The target is a PAN domain-containing protein from Nostoc sp., or possibly one domain of it: MIPLAQPATAQVAPLPTTIPRYVVTAEFGRNRGGSDYTSFPTSAFASICQQSCINDNNCSAYTYVRPGVQGASAVCYLKSVAPASTPDSGCVSGVKL

The starting design is a 63-residue minibinder: MSEILKRAKKFFPPSAKIVEAVKLSKDSYLALVEWKNYRYSYYIIIDKGDRLKLILINPYYSQ

Co-folded model of the target and the binder:
Amino acid sequence: MIPLAQPATAQVAPLPTTIPRYVVTAEFGRNRGGSDYTSFPTSAFASICQQSCINDNNCSAYTYVRPGVQGASAVCYLKSVAPASTPDSGCVSGVKL
Amino acid sequence: MSEILKRAKKFFPPSAKIVEAVKLSKDSYLALVEWKNYRYSYYIIIDKGDRLKLILINPYYSQ
Repeated sequence: MIPLAQPATAQVAPLPTTIPRYVVTAEFGRNRGGSDYTSFPTSAFASICQQSCINDNNCSAYTYVRPGVQGASAVCYLKSVAPASTPDSGCVSGVKL
Repeated sequence: MSEILKRAKKFFPPSAKIVEAVKLSKDSYLALVEWKNYRYSYYIIIDKGDRLKLILINPYYSQ
């Protein structure tokens, strides 16, 4: 129980067996324009785009574009640096911290 | 299931489930997400008013 002061009697969820190397965000309704090094059609669930970024060491941030915005398929953009976010209801985006 | 959790569920495919959730505040939850093949992630889910924010604390699977 490293980052939080918890009561001595608290029951806790299972702790991870490894320390995560990164914390990754997702924000509904935010875009992050620029710094794309790849893009591809993806599943209709933004977590799959987030997983693609997690699985690629070159990825610092991602923008998921909802189906129907740039075409029938959702599109995942992976970014070499983390751009600032801007409001955009067609997107979910996040950064590796 | 709360409205915050229902909104967050859209982030995940139907094969994933929020199997535990602990309310942290009026606007936030800590959620344990079970993926297919019994892989687990923790997400902090925060309603910021103008947007929903999720923070993955643990990777998709643990070792």

All structures and outcomes here are computed predictions, so real binding may differ.

The site has two neighbouring parts. One is a target strand, where Val24, Ala26 and Phe28 form backbone hydrogen bonds with Leu56, Leu54 and Leu52 in the binder's fourth strand. The other is a target helix carrying Ala46, Ser47, Gln50 and Gln51, with Phe45 in the loop just before it. Phe11, on the binder's first helix, reaches between the two.

## Round 1: Tyr60Phe

Tyr60 sits in a loop near the binder's C-terminus and only grazes the target's Gln51. Changing it to phenylalanine removes its hydroxyl group.

Computed binding stays about level, and the starting design is kept. Phe60 rests more fully against Gln51, but neither that contact nor the hydroxyl seems to matter much.

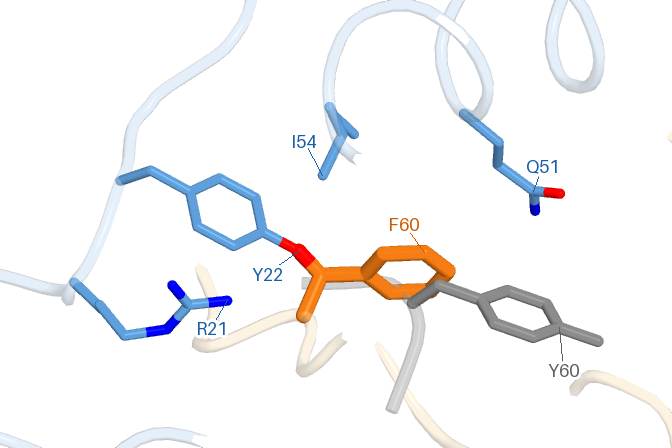
Tyr60Phe, with the old side chain in gray, the new one in orange, and target residues Arg21, Tyr22, Gln51 and Ile54 in blue. Each close-up shows one of several predicted models, with close polar atoms joined by dashes; only those that persist from model to model count as bonds in the text.

## Round 2: Phe12Gln

Phe12, in the loop after the binder's first helix, makes light contact with the target's Phe45 and Ser47. Glutamine replaces its ring with a polar amide.

Computed binding goes down sharply, and the binder can no longer be placed reliably on the target. Such light contacts don't explain the loss. The ring may instead support the binder's own structure around Phe11.

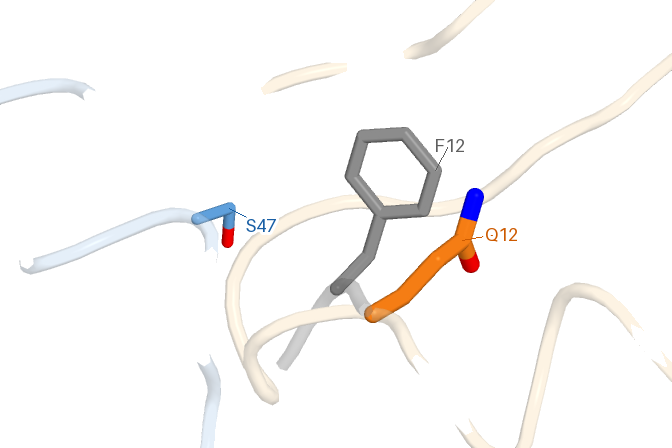
Phe12Gln near target Ser47, with the variant laid onto the earlier design's pose.

## Round 3: Phe12Leu/Tyr42Phe

The same Phe12 now becomes leucine. Tyr42, in the binder's third strand and without lasting target contact, becomes phenylalanine.

The pair sends computed binding down. Leu12 still brushes the target's Phe45 and Ser47, and Phe42 stays out of the interface, so the contacts offer no explanation. Leucine may fill the ring's space poorly, but this round cannot separate the changes.

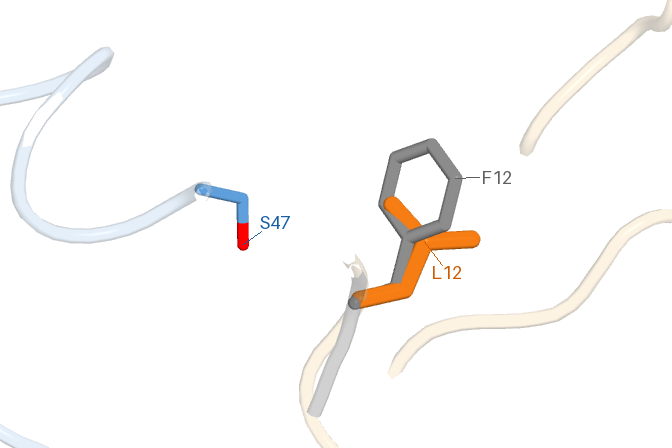
Phe12Leu beside target Ser47.

## Round 4: Phe11His/Asp50Glu

The binder's Phe11 nestles among target Ala26, Phe28, Ala46, Ser47, Gln50 and Val92, while its backbone hydrogen-bonds to Ala46 and Ser47. It becomes histidine, and Asp50, a binder loop residue with no regular target contact, becomes glutamate.

Computed binding goes far down, leaving no dependable pose. The likelier cause is the smaller, more polar histidine in a largely hydrophobic pocket, though Glu50 could contribute.

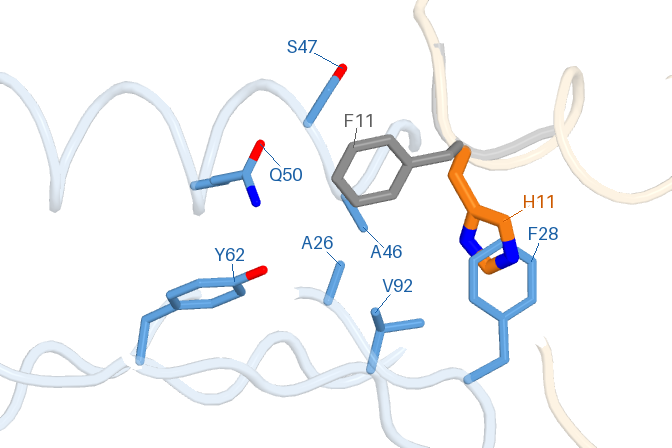
Phe11His laid onto the earlier design's pose, among target Ala26, Phe28, Ala46, Ser47, Gln50, Tyr62 and Val92.

## Round 5: Phe11Tyr/Tyr43Ala

Here the binder's pocket-filling Phe11 gains a hydroxyl. Tyr43, which reaches from the third strand to hydrogen-bond with target Gln50, is cut back to alanine.

Computed binding drops steeply. The binder shifts, Tyr11 keeps only its contact with target Phe28, and Ala43 has no lasting partner. Binder Pro13 and Trp35 also leave target Phe45 and Gln51. New hydrogen bonds, from binder Asn58 to target Tyr22 and binder Tyr61 to target Gln50, do not make up the difference. A crowded pocket, the lost Tyr43 bond or both could be responsible.

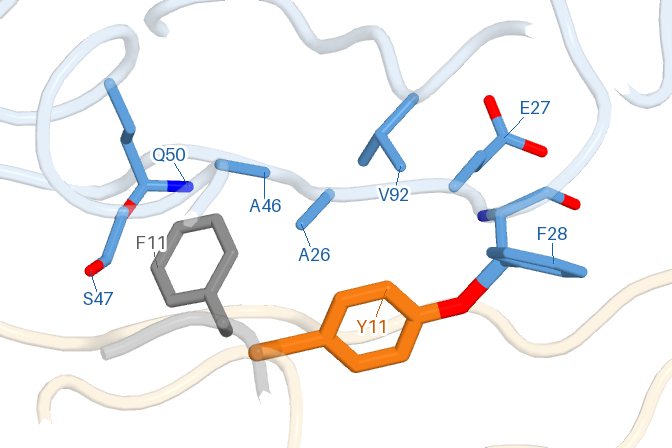
Phe11Tyr with target Ala26, Glu27, Phe28, Ala46, Ser47, Gln50 and Val92.

## Round 6: Phe11Gln

This time the binder's Phe11 changes alone, putting glutamine in place of the ring between the target's strand and helix.

The result is a large fall in computed binding, with no trustworthy placement of the binder. This isolates the importance of position 11. A flexible, polar side chain probably cannot replace a flat hydrophobic ring against the target's Phe28 and Val92.

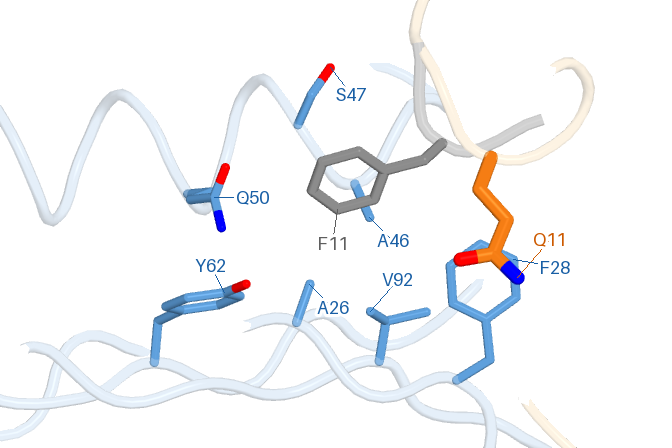
Phe11Gln laid onto the earlier design's pose, surrounded by target Ala26, Phe28, Ala46, Ser47, Gln50, Tyr62 and Val92.

## Round 7: Tyr60Leu

The binder's Tyr60, at the fringe of target Gln51, trades its aromatic side chain for a branched aliphatic one.

Computed binding hardly moves, so the starting design remains the best design so far. In a shifted pose, Leu60 meets target Leu4 while binder Trp35 loses Gln51. Position 60 appears tolerant, at least of hydrophobic replacements.

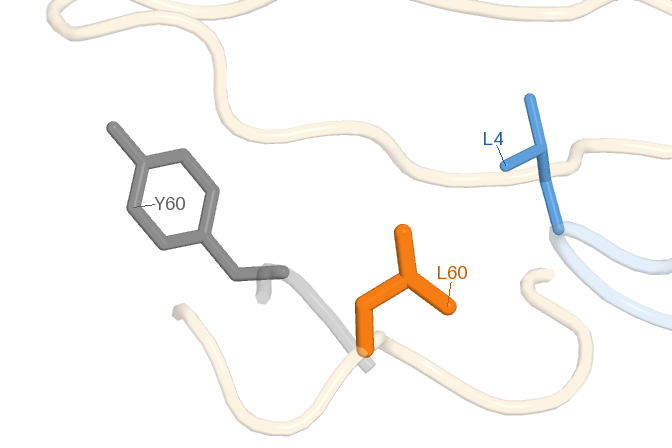
Tyr60Leu near target Leu4, with the old binder laid onto the new pose.

## Round 8: Phe12Met/Tyr43His

Methionine replaces the binder's Phe12, next to target Phe45 and Ser47. Histidine replaces Tyr43, the hydrogen-bond partner of target Gln50.

Computed binding goes down. Met12 keeps the light contacts, but His43 makes no lasting ones, and the binder moves so that its Trp35 leaves target Gln51. Histidine may be too short to reach Gln50, although losing the ring at position 12 is also a plausible cause.

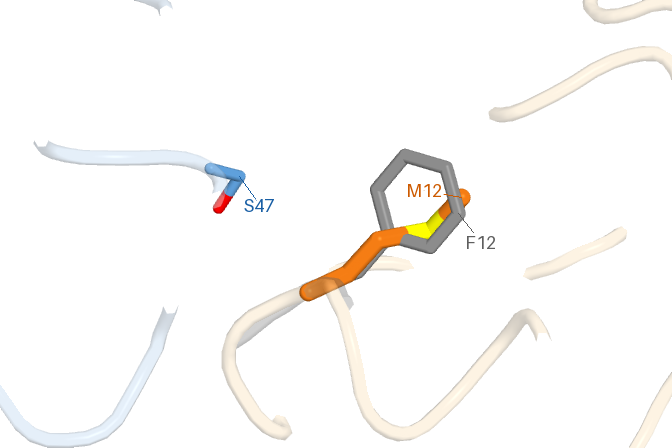
Phe12Met near target Ser47, with the old binder laid onto the new pose.

## Round 9: Arg51Tyr/Tyr60Phe

Arg51, in the loop before the binder's fourth strand, forms a salt bridge with target Glu27 and also lies against the positively charged target Arg30. It becomes tyrosine, while Tyr60, near target Gln51, again becomes phenylalanine.

Computed binding goes up, and both changes are carried forward in the best design so far. Tyr51 lies against Glu27 and Arg30, the binder's Lys53 takes over the salt bridge to Glu27, and Phe60 has no persistent contact. Because Tyr60Phe alone made little difference, Arg51Tyr is the probable source of the gain. A neutral ring may cover the same surface without repelling Arg30.

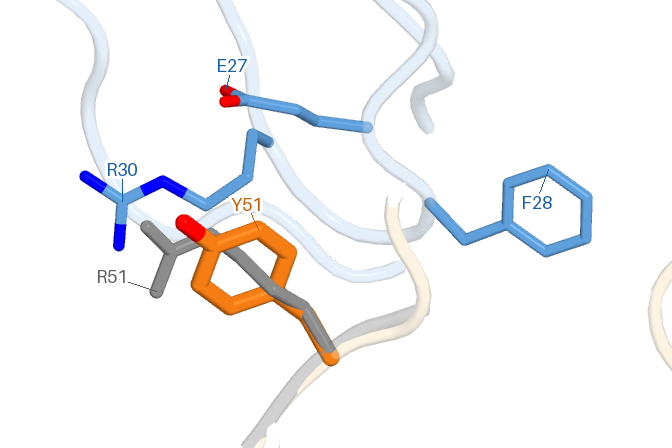
Arg51Tyr with target Glu27, Phe28 and Arg30.

## Round 10: Asn37Asp

Asn37 lies in a binder loop with no consistent target contact. Aspartate keeps its shape and adds a negative charge.

Computed binding is essentially unchanged, and the change is not kept. Asp37 finds no partner on the target either, as expected for a position outside the interface.

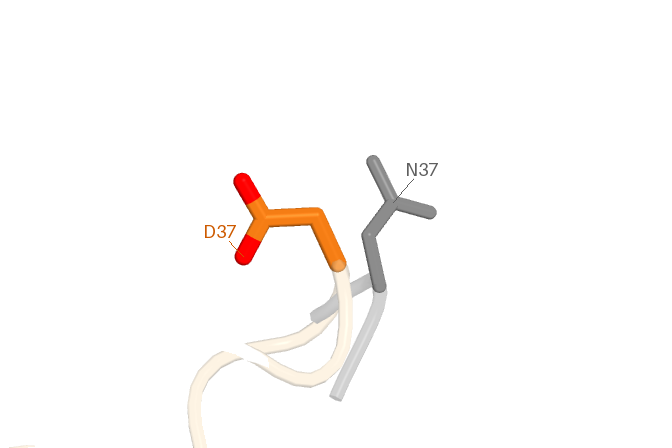
Asn37Asp, with the old binder laid onto the new pose and no target residue close enough to draw.

## Round 11: Ile55Pro

Ile55, in the binder's fourth strand, skims target Val23 and Val24. It becomes proline.

Computed binding goes down a long way, and the predicted pose becomes unreliable. Proline lacks a backbone NH and fits poorly within a strand. It probably distorts the stretch where the binder's Leu54 and Leu56 pair with the target.

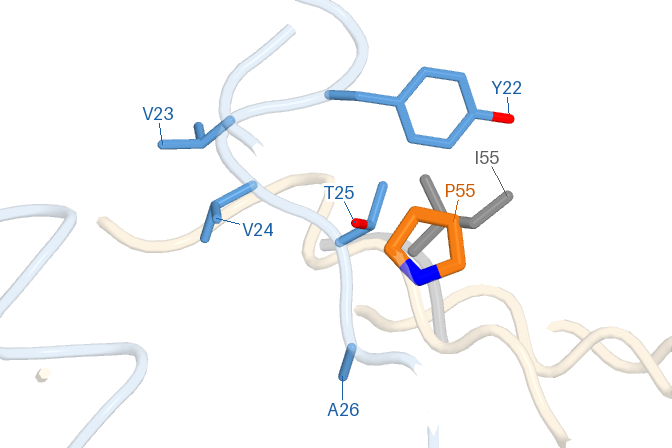
Ile55Pro alongside target Tyr22, Val23, Val24, Thr25 and Ala26.

## Round 12: Phe12Leu

Leucine again replaces the binder's Phe12 at the edge of target Phe45 and Ser47, now as the only change to the round 9 design.

Computed binding falls sharply. Leu12 keeps the same faint contacts, but binder Leu56 no longer rests against target Val24. Hydrophobicity alone seems insufficient here, and phenylalanine's shape may help position the rest of the interface. The loss is larger than in round 3, where the surrounding sequence differed.

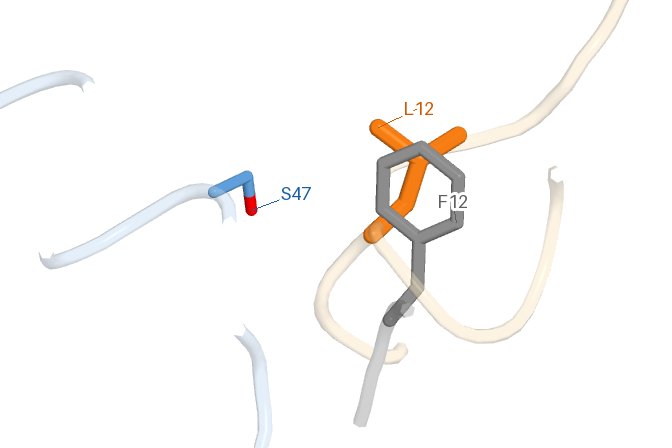
Phe12Leu next to target Ser47.

## Round 13: Phe11Tyr/Leu52Ala

Tyrosine replaces the binder's Phe11 in the pocket. Alanine replaces its Leu52, which leans on target Phe28 and pairs with that residue's backbone.

Together they take computed binding far down. Ala52 keeps both kinds of contact. Tyr11 stays in the pocket and hydrogen-bonds to target Gln50, but loses Val92 and the backbone bond to Ala46. The binder shifts, gaining contacts around target Tyr22 and Val23 while its Trp35 leaves Gln51. Both Tyr11 variants fare badly, suggesting that the hydroxyl fits poorly, though neither tests it alone.

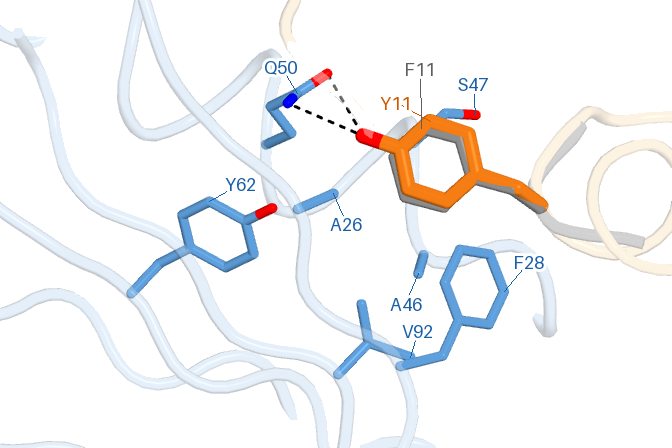
Phe11Tyr among target Ala26, Phe28, Ala46, Ser47, Gln50, Tyr62 and Val92, with the old binder laid onto the new pose.

## Round 14: Ile55Glu

The binder's Ile55, in glancing contact with target Val23 and Val24, becomes a negatively charged glutamate.

Computed binding goes down heavily. Glu55 lies against Val23, binder Tyr42 picks up target Leu15, and binder Trp35 loses target Gln51. In this pose the new charge has no salt-bridge partner, which may make it costly beside a hydrophobic residue.

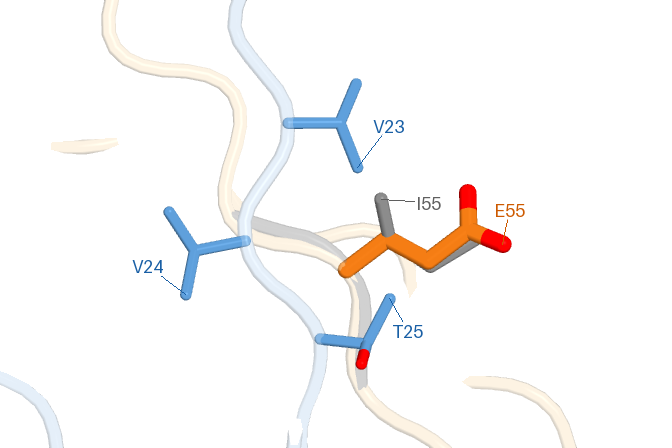
Ile55Glu with target Val23, Val24 and Thr25, and the old binder laid onto the new pose.

## Round 15: Lys10Glu

Lys10 sits beside Phe11 on the binder's first helix and just reaches target Phe45. Glutamate reverses its charge.

Up goes computed binding, and Glu10 joins Tyr51 and Phe60 in the best design so far. It forms a salt bridge with target Arg66 and settles against target Phe28. The gain likely comes from adding a complementary charge at the rim of the Phe11 pocket.

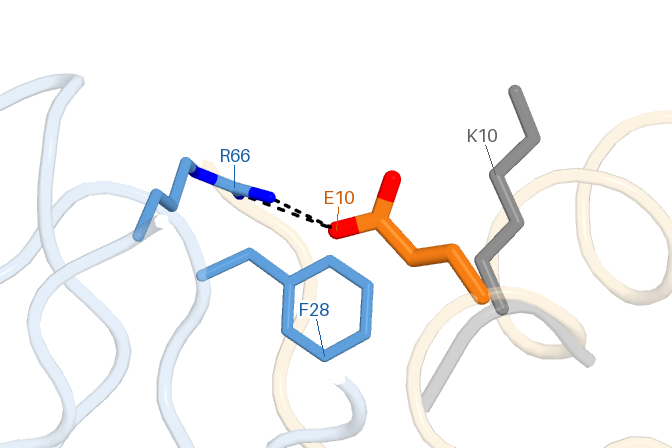
Lys10Glu with target Phe28 and Arg66.

## Round 16: Phe12Tyr/Leu54Glu

The binder's Phe12, close to target Phe45 and Ser47, gains a hydroxyl. Its Leu54, which bonds to the backbone of target Ala26 and leans on Phe28, becomes glutamate.

Computed binding goes down by a wide margin. Both new residues keep the old contacts, but binder Phe11 loses target Val92, while binder Phe60 gains target Ile19. A charge against Phe28 is probably unfavourable, and Tyr12 may disturb its neighbour Phe11. Either could account for the loss.

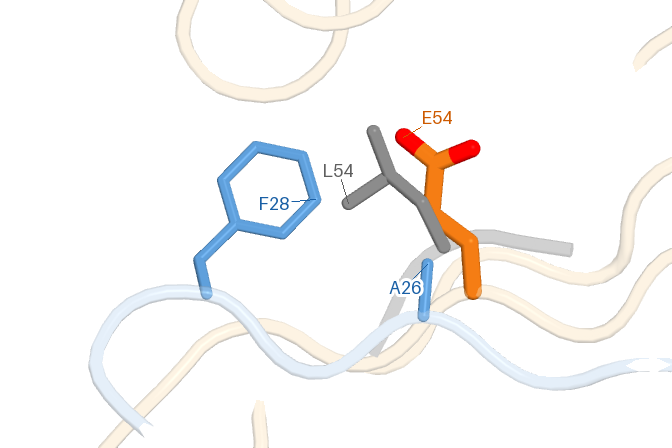
Leu54Glu beside target Ala26 and Phe28.

## Round 17: Ile55Glu

Glutamate again replaces the binder's Ile55 beside target Val23 and Val24, this time in the design carrying Glu10.

Computed binding holds roughly steady, and the change is not kept. The pose shifts, and Glu55 both touches Val23 and forms a salt bridge with target Arg21. That partner may offset the cost seen in round 14, although the contacts don't show how Glu10 would bring this about. The same change can fare differently in closely related designs.

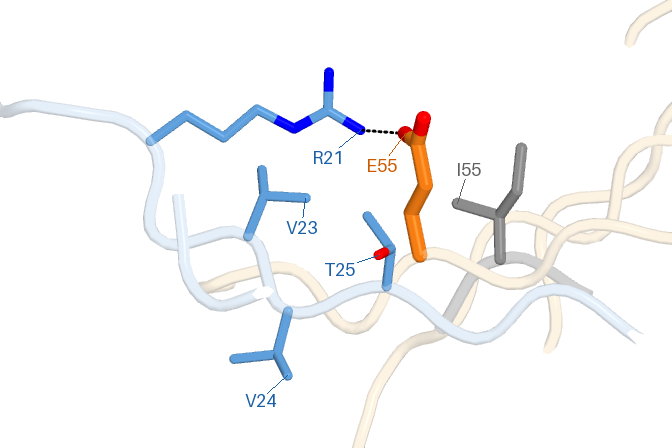
Ile55Glu with target Arg21, Val23, Val24 and Thr25.

## What this target wants

The best design overall carries Lys10Glu/Arg51Tyr/Tyr60Phe: MSEILKRAKEFFPPSAKIVEAVKLSKDSYLALVEWKNYRYSYYIIIDKGDYLKLILINPFYSQ

Its computed binding is far above that of the starting design, and its interface is predicted with confidence.

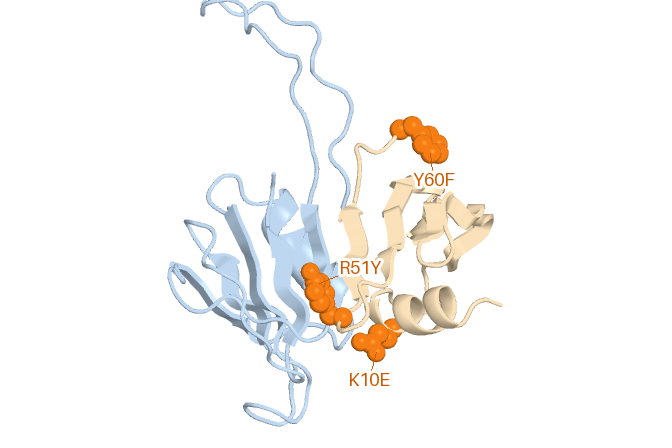
The final complex, with the target in pale blue, the binder in pale orange, and side chains that differ from the start as orange spheres.

The predictions favor phenylalanine at binder position 11, filling the pocket by target Phe28 and Val92. They also favor phenylalanine at 12, despite its slight contact with the target. Every variant that alters either one lowers computed binding.

They favor an intact fourth strand, with binder Leu52, Leu54 and Leu56 pairing along the target's backbone and Asn58 extending the pairing to target Tyr22. The best design also keeps Pro13 and Pro14 against target Phe45, and Trp35 and Tyr43 against the target helix, though none of these is tested alone.

Around this core, the predictions favor matched charges: binder Glu10 for target Arg66, binder Lys53 for target Glu27, and a neutral tyrosine at 51 beside target Arg30. Binder positions 37 and 60 tolerate the replacements tried. The predictions argue against polar side chains in the pocket, proline in the pairing strand, and charges left against hydrophobic surface without a partner.